# Reading a minibinder interface on a RanBP2-type domain protein

The target is a RanBP2-type domain-containing protein from a Marinimicrobia bacterium.

Target sequence: MNYQLIYKAANSHEAHFIQGLLKRRSIKSQLLGENLSIAIGELPIEAMQVDILVPKNQLPESEKIISNYEKNLSLDNQDREWKCEKCNKLNPFNFDICWNCKQ

Starting minibinder, 73 residues: SALPEGFIEQFRKYSDPDDLLIQGYISIEWLRRQMGMSNEEILEFYRGVFRALISEEEAEQFIETLREFIYNN

The two are predicted to dock like this:
Amino acid sequence: MNYQLIYKAANSHEAHFIQGLLKRRSIKSQLLGENLSIAIGELPIEAMQVDILVPKNQLPESEKIISNYEKNLSLDNQDREWKCEKCNKLNPFNFDICWNCKQ
Amino acid sequence: SALPEGFIEQFRKYSDPDDLLIQGYISIEWLRRQMGMSNEEILEFYRGVFRALISEEEAEQFIETLREFIYNN
């Protein structure tokens, strides 16, 4: 009763990172559904999601953290990487410049 | 050898510390897959990058956050 769902993480990796963001701000979070993902067998994508819950009295601060996290994600990053046309080095999808050319 | 400098230049635009940490998190899989870095190599790489951008105290807090994520998965 003291906890409120604030985010459905796509997997355990995302859930643990967000929990780290919340912990940096002294927000205690709970994860639901993480232990089900260790079961043997194939599960639907929705069953691999991990619910992130926070105390109701920390909801406003938690929502700001989640909103900022979502702003940092690129919803248009369909490719996981891109190739620099100048030097042919591969770059992370979130880079605006080539790491090698710095342009 | 240009890789740390490229990350520093890309990350220099982020003034909010949480943005910087999130951007580091986003690139971990790329470092692992494309650069063949181990978990400890990734953490040491990011320690160098963050120390160039923020205080040593804040950089160590970021590294501990990434460490908890990397090793609790």

The site combines a helical face, including target F17, R24 and N72, with a mostly loop region from target L90 to K102. Binder helix 1 lies along the loop, helix 4 meets the helical face, and helix 2 spans both.

All structures and binding outcomes here are computed, not measured. Each mutant is compared with the parent sequence, meaning the best design so far.

## The loop around target D96

K13E, in a binder loop, is predicted to be deleterious. The lysine forms a salt bridge with target D96, whereas glutamate finds no stable partner. Placing one acid near another probably turns attraction into repulsion.

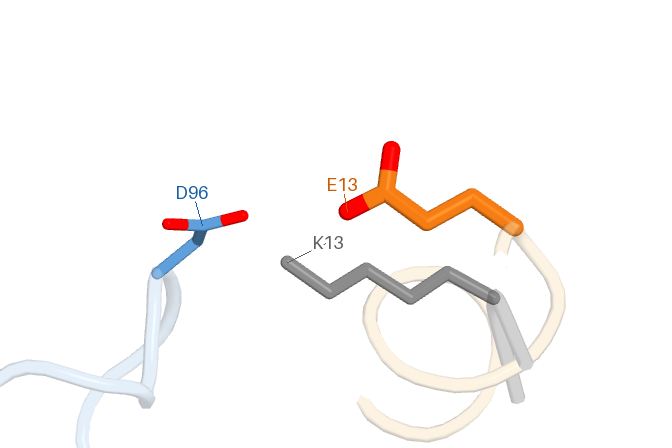
K13E beside target D96, with the old side chain gray, the new one orange and target residues blue. These views use one predicted model apiece and draw its polar contacts as dashes; only those that persist from model to model count as bonds in the text.

Q10L, in helix 1, reduces predicted binding. Glutamine hydrogen-bonds to the backbone of target N94, D96 and I97 while resting against F95 and I97. Leucine keeps only F95, and its nonpolar side chain seems a poor match for those polar backbone groups.

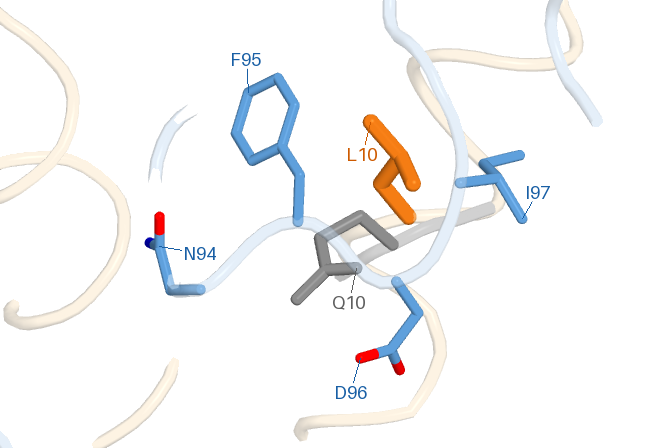
Q10L with target N94, F95, D96 and I97.

## Helix 2 and the neighborhood of target R24

The mutant combining L21Y and W30I ranks far lower. At binder position 21, tyrosine touches target F17 and L21, as leucine does. Farther along helix 2, tryptophan covers target N91, P92 and W99, but isoleucine reaches only P92. Losing the broad ring is a plausible cost, although the effects of the two edits cannot be separated.

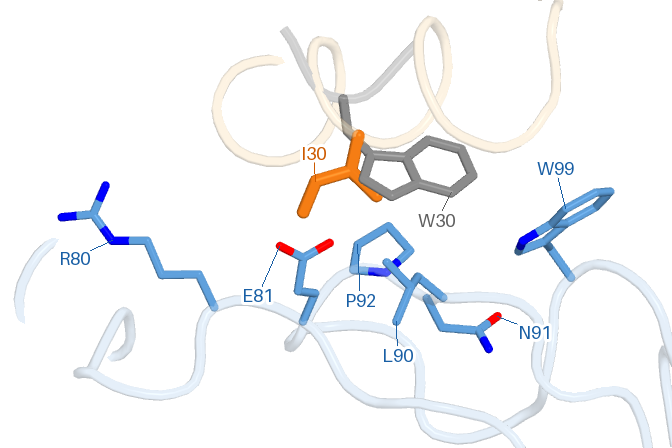
W30I among target E81, L90, N91, P92 and W99.

With D16T and R33K together, predicted binding is reduced. Binder D16, in a loop, only grazes target N68, while R33 on helix 2 forms a salt bridge with target E81. Neither replacement holds a lasting contact. Lysine keeps the charge but may lack arginine's reach, and D16T could also contribute.

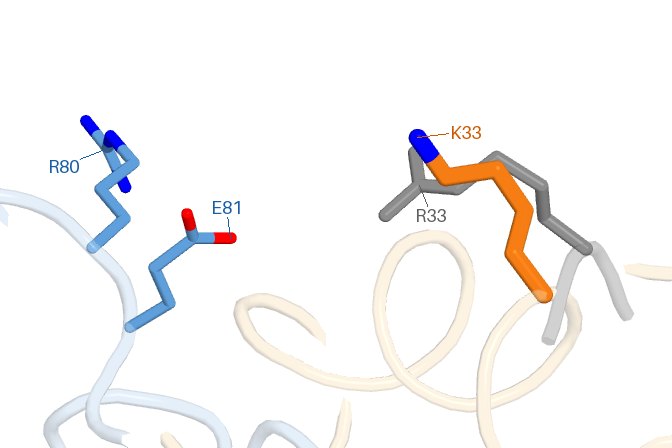
R33K near target R80 and E81.

F62I, in helix 4, improves predicted binding and is carried forward in the parent sequence. Phenylalanine lies against target R24, which isoleucine hardly reaches. Contacts also rearrange along helix 1, with binder F7 gaining target I97 and W99 as binder A2 and L3 leave W99. None of this clearly explains the improvement.

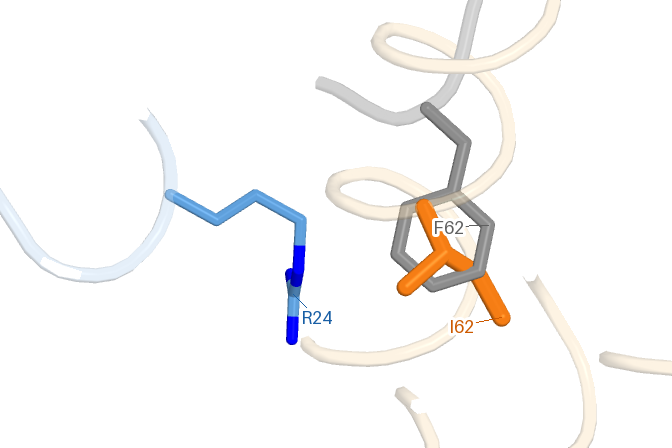
F62I beside target R24.

D19R, in helix 2, is predicted to be strongly deleterious. Aspartate hydrogen-bonds to target N68 and N72, and arginine merely brushes them. Its bulk or positive charge may be unwelcome on a face that also carries target R24 and R25.

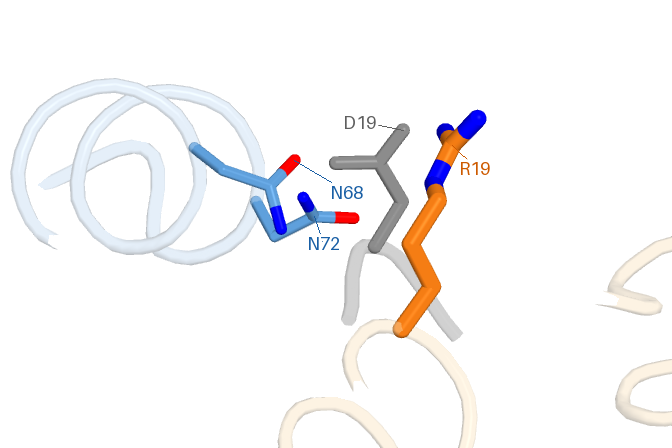
D19R with target N68 and N72.

Pairing M35L with I62D gives a mutant that ranks lower. On helix 2, methionine contacts target K89, L90 and W99, and leucine retains only W99. Aspartate at binder position 62 gains a salt bridge with target R24. Either edit could be responsible, but a new salt bridge evidently does not guarantee a higher rank.

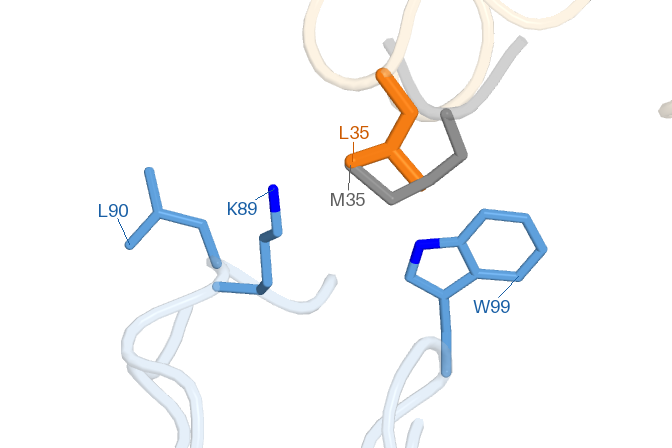
M35L with target K89, L90 and W99.

## Around target N94 and F95

Q10H leaves predicted binding essentially unchanged, so the parent sequence keeps glutamine. Histidine sits against target N94 and F95 without glutamine's hydrogen bonds to the backbone of D96 and I97. Those bonds therefore appear dispensable here. Taken with Q10L, this suggests that a polar side chain suits the position better than a purely nonpolar one.

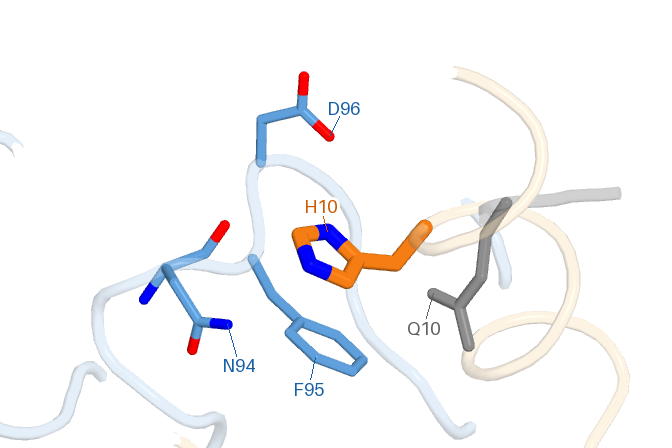
Q10H with target N94, F95 and D96, the old binder laid onto the new pose.

Y25F with F45T is predicted to be neutral, and neither edit is kept. On helix 2, the ring at position 25 stays against target F17 and trades target Y69 for H13. On helix 3, threonine gives up phenylalanine's contact with target F95. Unless the edits offset each other, neither that contact nor the tyrosine hydroxyl seems essential.

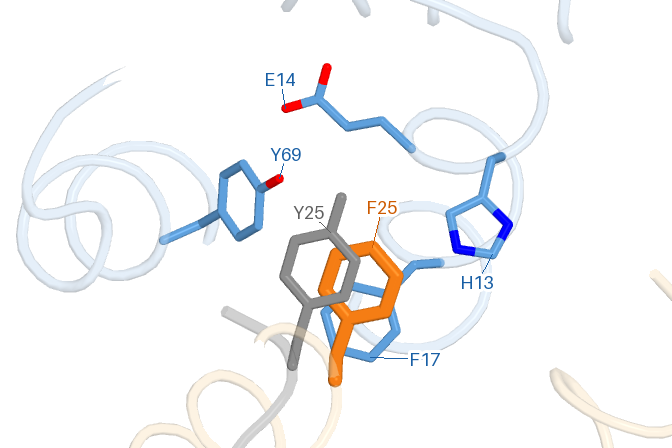
Y25F among target H13, E14, F17 and Y69.

The helix 2 mutant Q23M ranks lower. Glutamine links the two parts of the site by hydrogen-bonding to target N72 and N94. Methionine is similar in length but only skims them, which points to the amide as the useful feature.

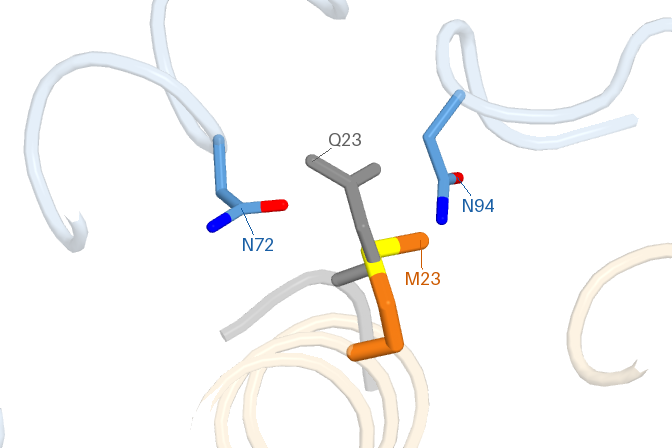
Q23M with target N72 and N94.

## The helical face and its edge

When D19E and F69H are combined, predicted binding is about unchanged and the parent sequence stands. Glutamate loses aspartate's hydrogen bonds to target N68 and N72, while histidine on helix 4 preserves phenylalanine's contacts with target H13 and F17. Since D19R loses the same bonds, its large penalty more likely reflects charge or size.

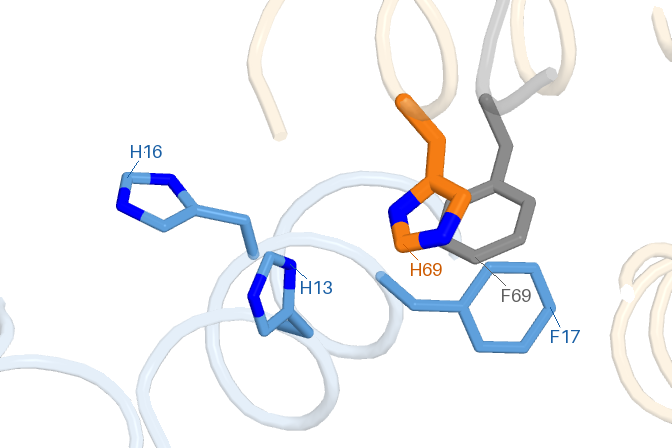
F69H near target H13, H16 and F17.

L21W together with T65H sharply reduces predicted binding. Tryptophan retains leucine's contacts with target F17 and L21 and spreads onto G20 and R24. On helix 4, threonine touches target G20 and R24, but histidine keeps only R24. The two larger side chains may crowd the same patch, though neither is tested alone.

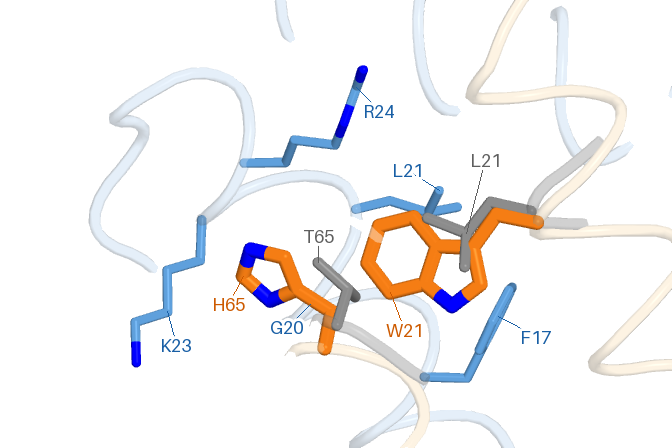
L21W and T65H with target F17, G20, L21, K23 and R24.

I22R, in helix 2, ranks far below the parent sequence. Isoleucine nestles among target F17, L21, Y69 and N72. Arginine loses target L21 and hydrogen-bonds to the backbone of target Y69 and N72, and the binder shifts its position. This largely hydrophobic patch probably accommodates a long, charged side chain poorly.

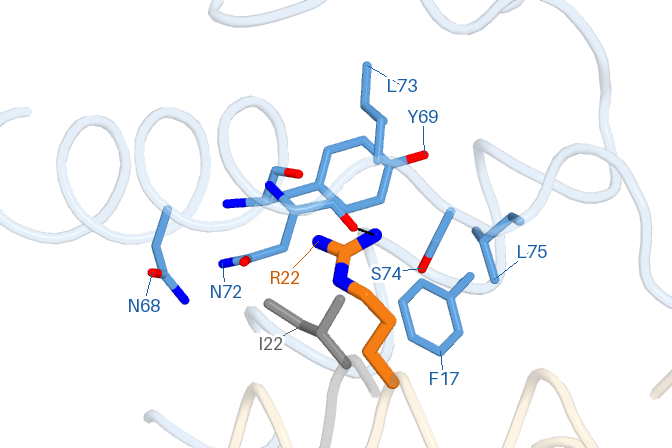
I22R with target F17, N68, Y69, N72 and L73.

F69Y is predicted to be beneficial and joins F62I in the parent sequence. Tyrosine keeps the ring contacts with target H13 and F17 and adds H16, which also gains a hydrogen bond from binder N73. The hydroxyl may help by extending the ring toward a polar neighbor.

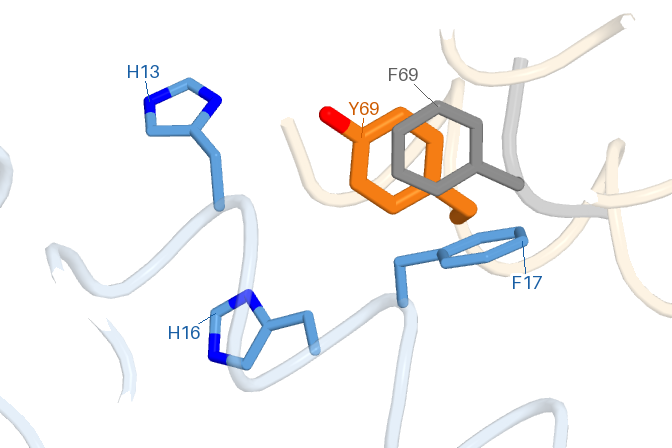
F69Y with target H13, H16 and F17.

With D18Y, in helix 2, predicted binding is greatly reduced. Aspartate forms salt bridges with target R24 and R25. Tyrosine instead lies against those arginines and target L21 and I65, hydrogen-bonding to the L21 backbone. Binder Y69 and N73 also lose target H16. The added surface apparently cannot replace the charge pairing.

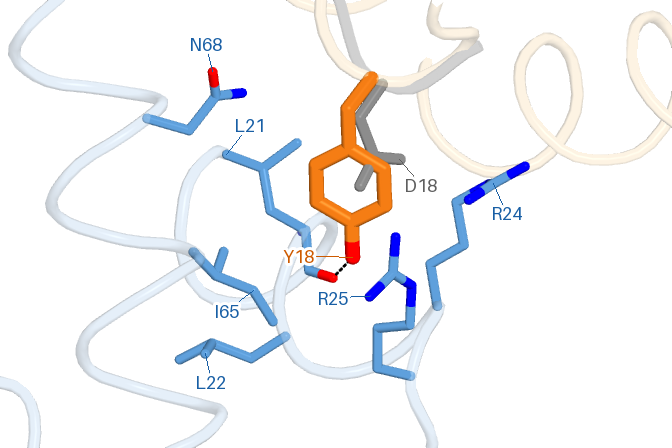
D18Y among target L21, R24, R25 and I65.

The mutant carrying E5D and I26L ranks higher, and both edits are kept. On helix 1, either acid makes only glancing contact with target K102. On helix 2, leucine preserves isoleucine's contacts with target F93 and N94 and also reaches L73. Elsewhere, binder Q10 gains a hydrogen bond to target D96. A closer fit at position 26 is plausible, but the credit belongs to the pair.

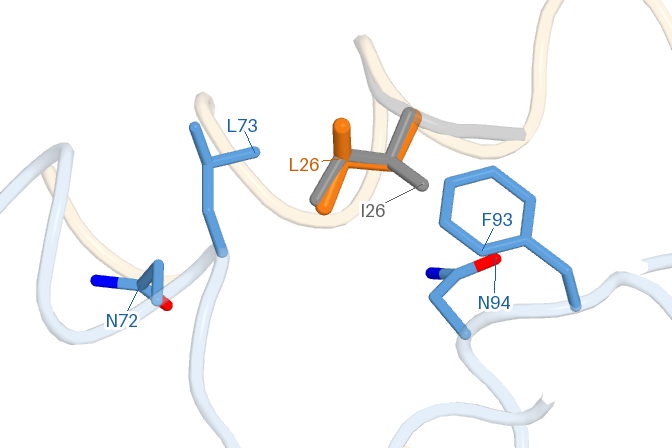
I26L with target N72, L73, F93 and N94.

## The whole interface

The best design carries E5D, I26L, F62I and F69Y. It ranks far higher than the starting sequence, and its interface is predicted with confidence.

Best sequence: SALPDGFIEQFRKYSDPDDLLIQGYLSIEWLRRQMGMSNEEILEFYRGVFRALISEEEAEQIIETLREYIYNN

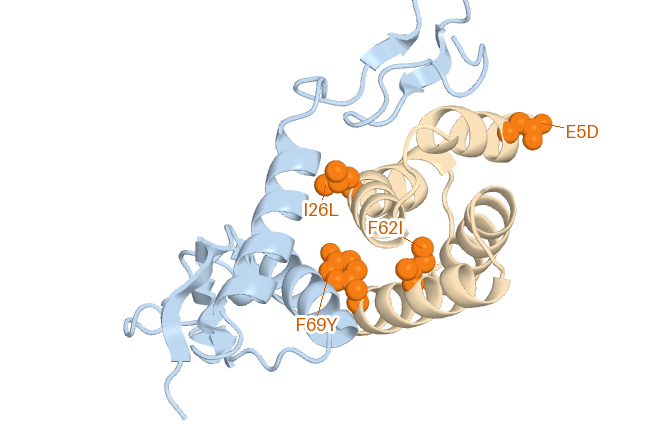
The final complex, with the target pale blue, the binder pale orange and the side chains that differ from the start as orange spheres.

The predictions favor a hydrophobic center on binder helix 2: aliphatic L21 and I22 against target F17 and L21, and L26 against target L73 and F93. They also favor keeping the broad W30 ring by target P92 and W99. The evidence for binder positions 21, 26 and 30 comes only from paired edits.

Around that center, they favor matched charges and polar groups: binder K13 for target D96, binder D18 for target R24 and R25, and probably binder R33 for target E81. The binder is modelled to do best with an amide at 23, an acid at 19, and glutamine or histidine at 10. On helix 4, isoleucine at 62 and tyrosine at 69 each outrank phenylalanine.

The predictions disfavor reversing the binder's charge at 13 or 19, putting arginine at 22, and replacing the polar side chains at 10, 18 or 23 with more hydrophobic ones. Large aromatics at 21 also look risky, since both mutants carrying one rank far lower.